# Side-chain changes in a minibinder against reactive intermediate/imine deaminase

Target, reactive intermediate/imine deaminase: MKTKVTAKNAPAASGPFSHAVRANGLIFTSGQIGLTKEGKLLAGTLKDQIHQIMKNLQAVLKAADVTFADVVKTTIYVTDMSVYGDINEVYGSYFKDPFPAREVICVKALPLGATVEISLVAVDPSDTCCGGDCCDQCK

Starting binder, 86 residues: SGEVAEFLRDAGLENMDAQDLMVAYNFAKDNPTEENLEDVREAVEDLERLLEEAPDGPEVEEAKEIVREALEAVKEALEELEARQQ

Backbone model:
Amino acid sequence: MKTKVTAKNAPAASGPFSHAVRANGLIFTSGQIGLTKEGKLLAGTLKDQIHQIMKNLQAVLKAADVTFADVVKTTIYVTDMSVYGDINEVYGSYFKDPFPAREVICVKALPLGATVEISLVAVDPSDTCCGGDCCDQCK
Amino acid sequence: SGEVAEFLRDAGLENMDAQDLMVAYNFAKDNPTEENLEDVREAVEDLERLLEEAPDGPEVEEAKEIVREALEAVKEALEELEARQQ
């Protein structure tokens, strides 16, 4: 069974998608681009937009009662691979070892002319075995 | 300043309340606009309130100390960031 996650502090999900979906102890976020709460791409540098993406993702994770520490997979879409170093610098400041599994994919275009989009998969220990301890009641 | 960001990353990954401050500080460190600096100030105020409201006890004292250290580090760094905005 899946449940919807709605993040009031992230840009509105204006379309046929949720901020995230919770299923089977996992949380799957929609991709985020560097939108402000007003729904416009943040004016500024690439690094500013990546920080805005991480802020939007954090709002979604918080609505699901998890943090970046619970993230197990990230997918990063770019429209130009030359931005890879800036992504590593900014993105890396939100994680530490063990880092999430990751892929970076160059695509032709992203919504609203964005240059970077990121989605996450996180684990939710509150939906699994007893707050992280496995008990006999769990599979 | 890199030391502060590293400390906040550790705190934010260990404590959900500290993560709001970590995110705000990371953004403001690279882009110290008035809006981003205000986000840091709000996160500091929120954590100070949570610390004041938190119960006492040996089980929570380690978490409270992490939050106190994060607040102290950010307040020092915030003065520097605000000076750069001038």

The target site combined a polar helical face (Asp48, His51, Lys55, Gln58 and Lys62), the aromatic residues Phe68 and Tyr94, and loops at residues 65–67 and 95–96. The binder met it mainly with helix 2, flanked by helices 1 and 3. All structures and binding outcomes described here were computed, not measured.

## Trial 1: Asp39→Ala

Asp39, on binder helix 3, formed a salt bridge with the target's Lys55. With Asp39→Ala, the binder was predicted to rank alongside the starting design. Alanine made no lasting target contact, suggesting that the bridge was dispensable in this setting. The change was not kept.

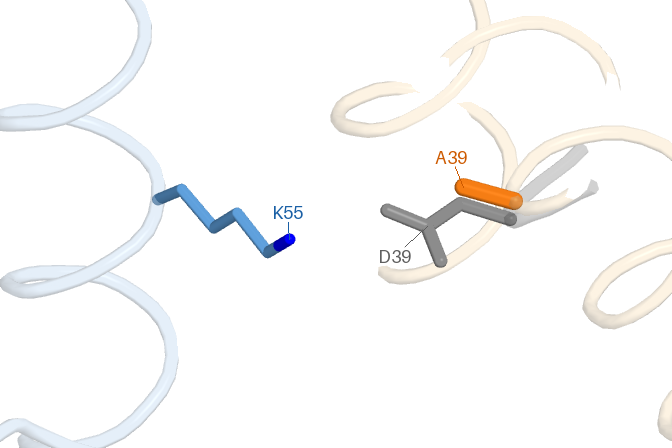
Asp39→Ala near Lys55, with the old side chain gray, the new one orange and target residues blue. The close-ups each come from a single predicted structure, whose polar contacts are dashed; only those that persist from model to model count as bonds in the text.

## Trial 2: Phe27→Tyr

Phe27, on binder helix 2, lay against the target's Leu42, Asp48, His51, Gln52 and Lys55. The Phe27→Tyr variant was a weaker predicted binder than the starting design. It could not be placed reliably on the target; perhaps the added hydroxyl found no room. Phenylalanine stayed.

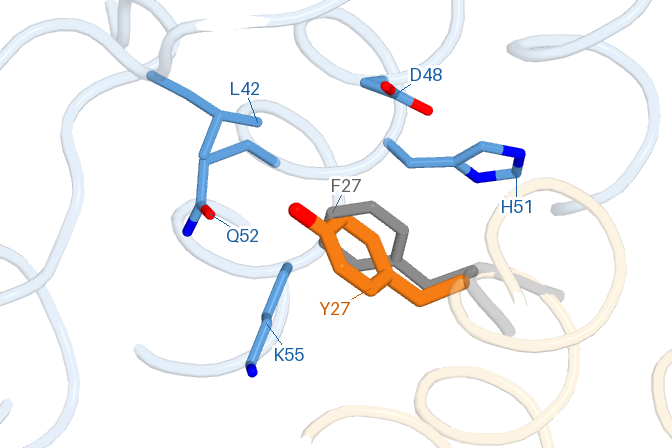
Phe27→Tyr with target Leu42, Asp48, His51, Gln52 and Lys55.

## Trial 3: Met22→Phe

Met22, on binder helix 2, touched the target's Phe68 and Tyr94. When Met22→Phe was introduced, predicted binding improved. The ring contacted only Tyr94, but may have offered it a more rigid partner than methionine did. Elsewhere, binder Asn26 gained a hydrogen bond to target Ser93 and binder Met16 reached target Lys62, while helix 1 lost some contacts. This became the best design so far.

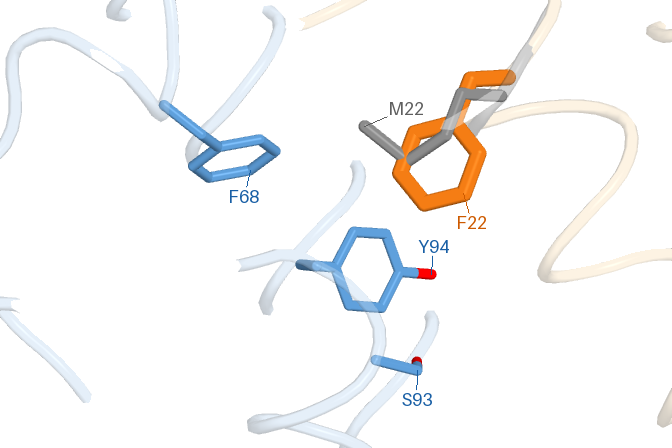
Met22→Phe with target Phe68, Ser93 and Tyr94.

## Trial 4: Gln19→Ile/Phe22→Tyr

On binder helix 2, Gln19 touched the target's Gln58, Thr67 and Phe68 and hydrogen-bonded to the Phe68 backbone, while Phe22 rested on target Tyr94. Gln19→Ile/Phe22→Tyr was predicted to impair binding severely. No dependable complex emerged, and this trial alone could not separate the two changes. The pair was discarded.

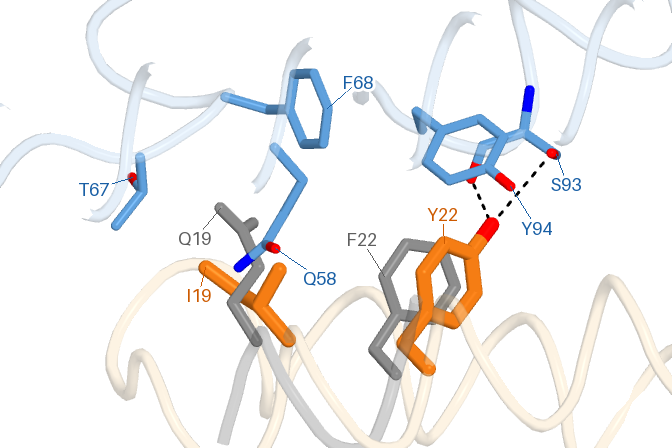
Gln19→Ile/Phe22→Tyr with target Gln58, Thr67, Phe68, Ser93 and Tyr94.

## Trial 5: Gln19→Ile

Here only Gln19, the binder's link to the backbone of target Phe68, was replaced. Gln19→Ile yielded a binder predicted to grip far less firmly than the best design so far, and was rejected. Its position on the target was uncertain. Isolated in this way, the change sufficed to explain the previous loss, plausibly because isoleucine's side chain cannot hydrogen-bond.

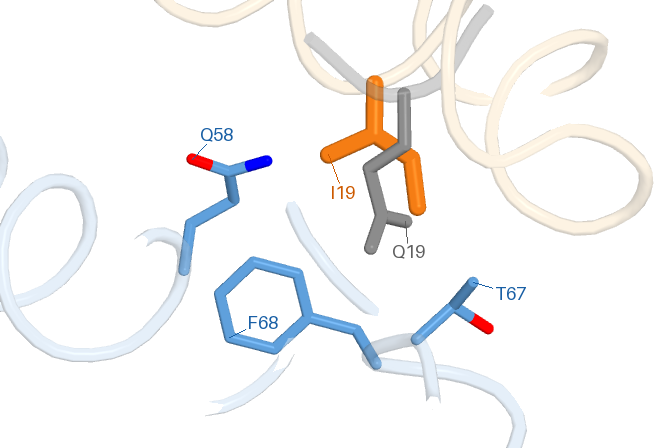
Gln19→Ile with target Gln58, Thr67 and Phe68.

## Trial 6: Asp30→Asn

Asp30, late in binder helix 2, leaned on the target's His51 and hydrogen-bonded to it. With Asp30→Asn, the binder was expected to rank far below the best design so far. No convincing binding mode was found. Asparagine has nearly the same shape but no charge, so His51 may favor a carboxylate partner. Aspartate was retained.

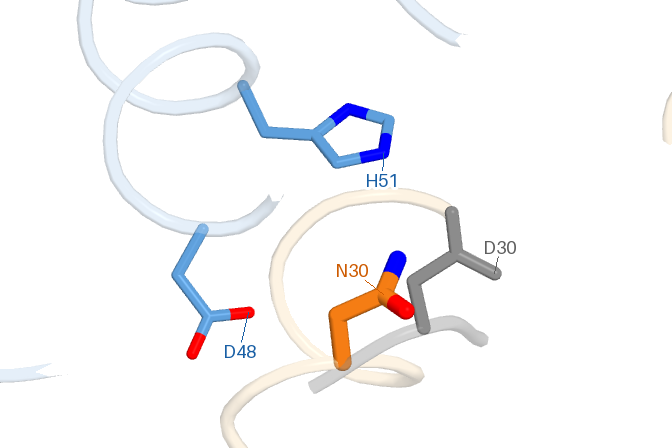
Asp30→Asn with target Asp48 and His51.

## Trial 7: Phe27→Leu

The binder's Phe27 now touched the target's His51, Gln52 and Lys55. Set against the best design so far, the Phe27→Leu variant was a much weaker predicted binder and was dropped. Its placement was unreliable, which suggested that a nonpolar side chain was not in itself enough here.

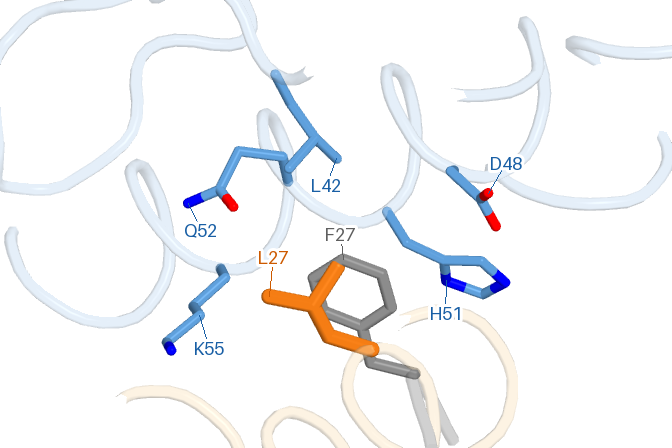
Phe27→Leu with target Leu42, Asp48, His51, Gln52 and Lys55.

## Trial 8: Gln19→Val

Binder Gln19 still lay against the target's Gln58, Thr67 and Phe68. When Gln19→Val was introduced, modelled binding weakened sharply, so glutamine stayed. The complex was again ill-defined. Valine is smaller than isoleucine yet was also harmful, pointing to the missing amide or the shared β-branching rather than simple bulk.

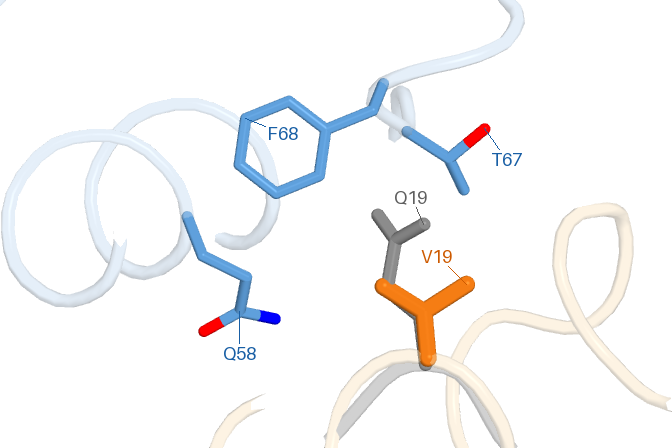
Gln19→Val with target Gln58, Thr67 and Phe68.

## Trial 9: Phe22→Tyr/Leu47→Ala

Binder Phe22 rested on the target's Tyr94, whereas Leu47, on binder helix 3, had no persistent target contact. Phe22→Tyr/Leu47→Ala was predicted to improve binding, and the variant became the best design so far.

Tyr22 kept the Tyr94 contact and added a hydrogen bond to the backbone of target Ser93; Ala47 stayed clear of the target. Binder Asp17 gained a salt bridge to target Lys62, and binder Leu13 a backbone hydrogen bond to target Thr67, while binder Arg9 lost packing against target Tyr94 and Phe95. The new hydroxyl offered a plausible explanation, but neither change was tested alone.

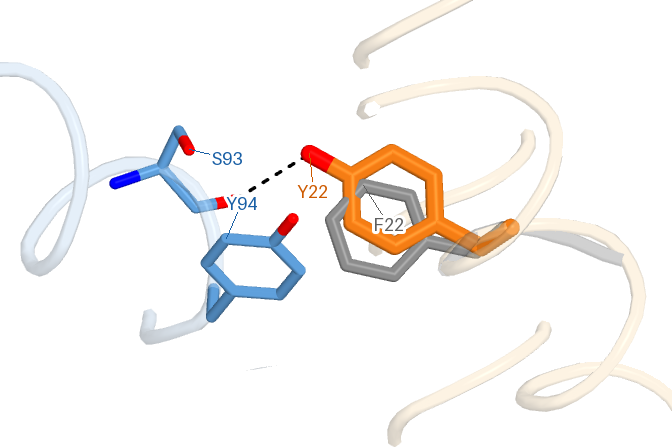
Phe22→Tyr with target Ser93 and Tyr94.

## Trial 10: Gly12→Met

Gly12, on binder helix 1, only grazed the target's Thr67. Gly12→Met yielded a binder expected to hold the target much less firmly than the best design so far. No trustworthy arrangement appeared, possibly because a long side chain crowded the helix's approach. Glycine was kept.

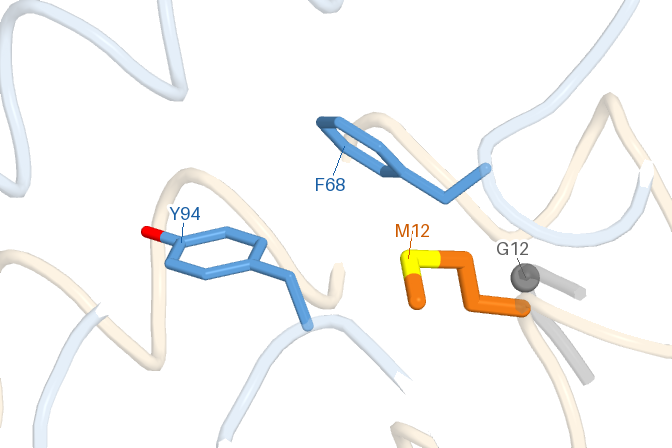
Gly12→Met with target Phe68 and Tyr94.

## Trial 11: Asp39→Ala

Binder Asp39 still paired with the target's Lys55, now in a design carrying Tyr22 and Ala47. With Asp39→Ala, the binder was predicted to rank far below the best design so far, and the change was rejected. The complex could not be modelled with confidence. The contacts did not explain why a change tolerated in trial 1 was now costly.

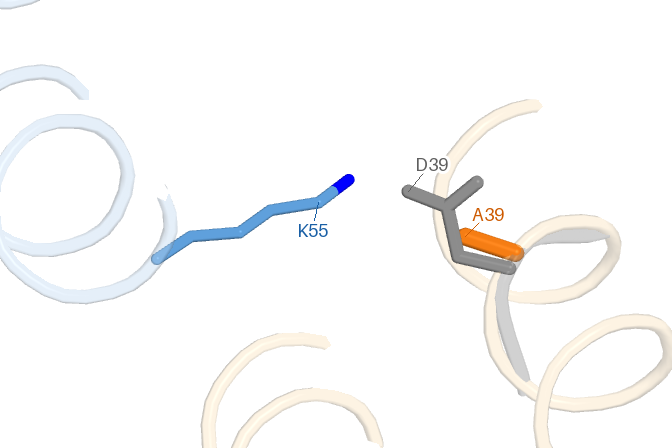
Asp39→Ala near target Lys55, with the variant laid onto the earlier design's pose.

## Trial 12: Asp30→Asn

The binder's Asp30 had kept its hydrogen bond to the target's His51. The Asp30→Asn variant was a far weaker predicted binder than the best design so far and was set aside. Its docking was uncertain, as in trial 6, supporting the inference that the charge mattered.

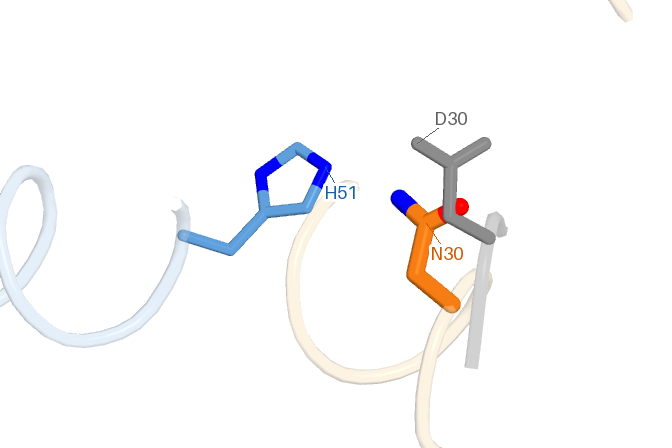
Asp30→Asn with target His51.

## Trial 13: Asp39→Leu

Binder Asp39 supplied a negative charge opposite the target's Lys55. When Asp39→Leu was introduced, predicted binding fell steeply. Leucine merely brushed Lys55, and binder Phe27 lost contact with target Asp48. In this background, a larger nonpolar group apparently could not replace the salt bridge, so aspartate remained.

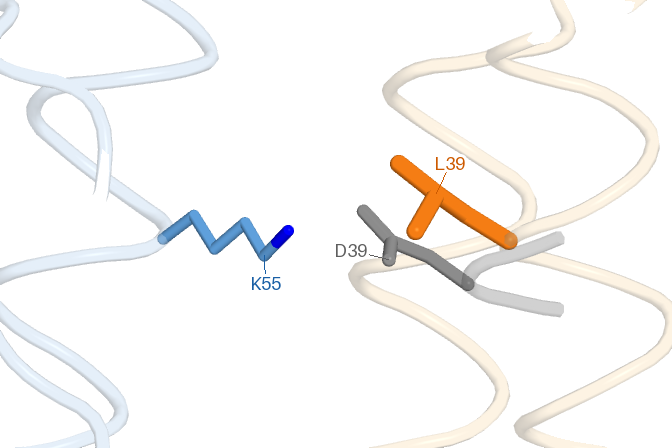
Asp39→Leu with target Lys55.

## Trial 14: Gln19→Ile

Binder Gln19 continued to hydrogen-bond to the backbone of target Phe68. Gln19→Ile was predicted to impair binding greatly and was not adopted. Once more no clear binding mode emerged; the contacts gained in trial 9 apparently could not compensate for losing the glutamine.

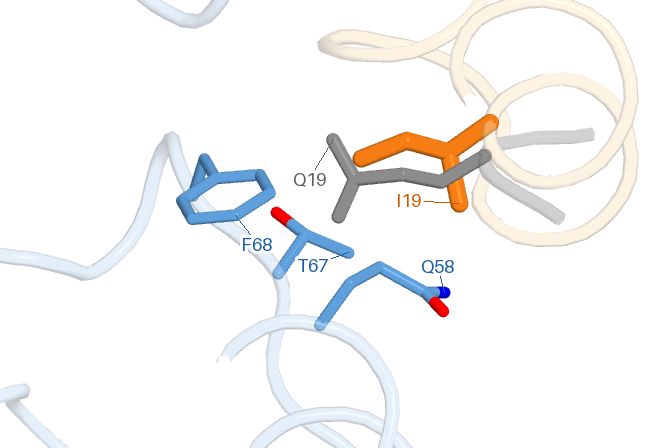
Gln19→Ile with target Gln58, Thr67 and Phe68.

## Trial 15: Phe27→Leu/Asp46→Tyr

Binder Phe27 touched the target's Asp48, His51 and Gln52, while Asp46, on binder helix 3, made no regular target contact. Phe27→Leu/Asp46→Tyr yielded a binder predicted to grip far less firmly than the best design so far, and was discarded. Its orientation was unresolved. The loss echoed that of leucine alone in trial 7, leaving the effect of Tyr46 unknown.

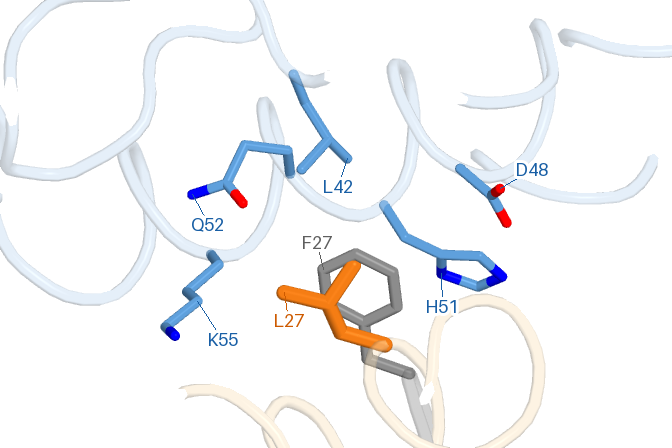
Phe27→Leu with target Leu42, Asp48, His51, Gln52 and Lys55.

## Trial 16: Phe27→Ile

The ring of binder Phe27 again lay against the target's Asp48, His51 and Gln52. With Phe27→Ile, the binder was expected to rank above the best design so far, and it took that design's place. Isoleucine nestled against target His51 and Lys55. Since its isomer leucine and the larger tyrosine had both fared poorly, shape probably mattered: β-branching may bring nonpolar surface neatly against the histidine ring and the lysine's hydrocarbon stem.

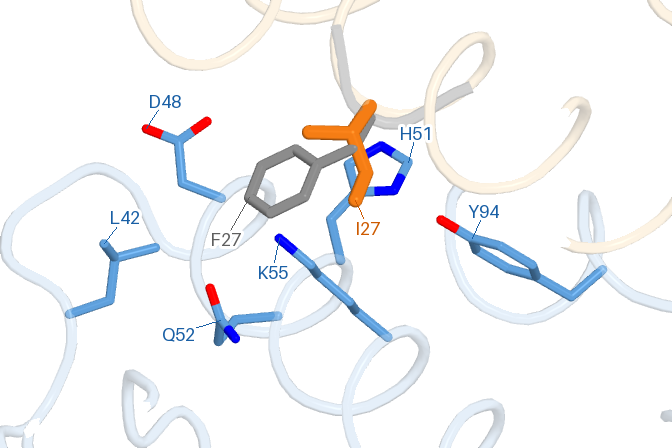
Phe27→Ile with target Leu42, Asp48, His51, Gln52, Lys55 and Tyr94.

## Trial 17: Gly12→Met/Gln19→Ile

Binder Gly12 skimmed the target's Thr67, and binder Gln19 contacted target Gln58, Thr67 and Phe68. Set against the best design so far, the Gly12→Met/Gln19→Ile variant was a much weaker predicted binder and was rejected.

The binder shifted, bringing both new side chains against target Tyr94, and Ile19 also against Gln58. Binder Arg9 and Met16 gained contacts, but the Phe68 backbone bond disappeared, as did the links from binder Asp10 to target Lys96 and binder Leu13 to target Thr67. The new packing apparently did not repay these polar losses.

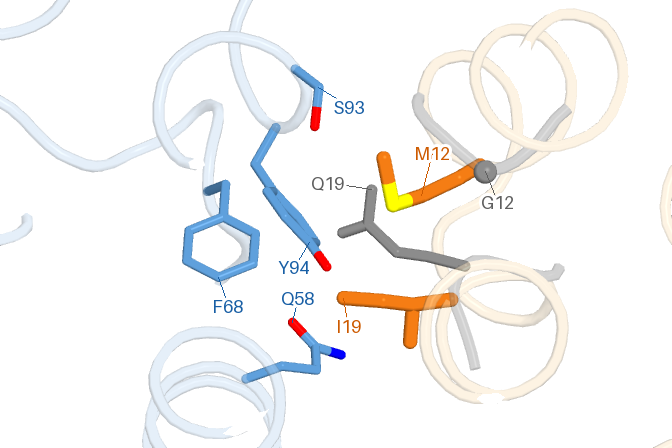
Gly12→Met/Gln19→Ile with target Gln58, Phe68, Ser93 and Tyr94, the old binder laid onto the new pose.

## What the target wants from a binder

The best design overall, from trial 16, carried Met22→Tyr/Phe27→Ile/Leu47→Ala. It was predicted to bind far better than the starting design, with a confidently modelled interface.

Final binder: SGEVAEFLRDAGLENMDAQDLYVAYNIAKDNPTEENLEDVREAVEDAERLLEEAPDGPEVEEAKEIVREALEAVKEALEELEARQQ

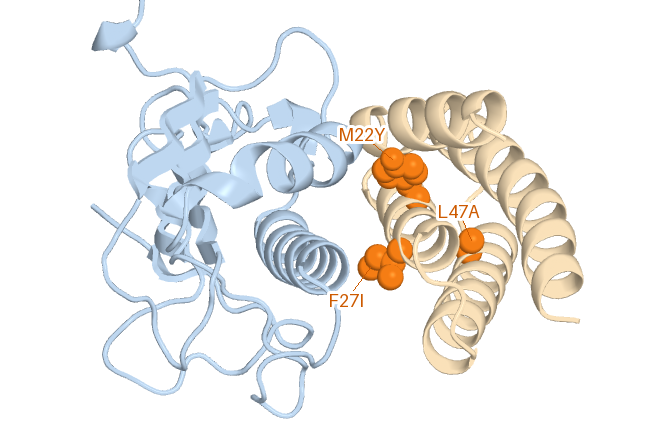
The whole final complex, with the target pale blue, the binder pale orange and side chains that differ from the start as orange spheres.

The predictions favored three polar binder residues: glutamine at 19 for the target's Phe68 backbone, aspartate at 30 for its His51 and, in the later background, aspartate at 39 for its Lys55. They also favored isoleucine at 27, against target His51 and Lys55, and an aromatic ring at 22, against target Tyr94. Tyrosine at 22 reached the Ser93 backbone as well, although its benefit was seen only together with Ala47.

Binder Leu13, Met16 and Val23 supplied further packing, and Asp10, Asp17 and Asp20 paired with target lysines, but none of these was varied. The predictions argued against methionine at binder position 12, isoleucine or valine at 19, leucine or tyrosine at 27, and removing the charge at 30 or, in the later background, at 39.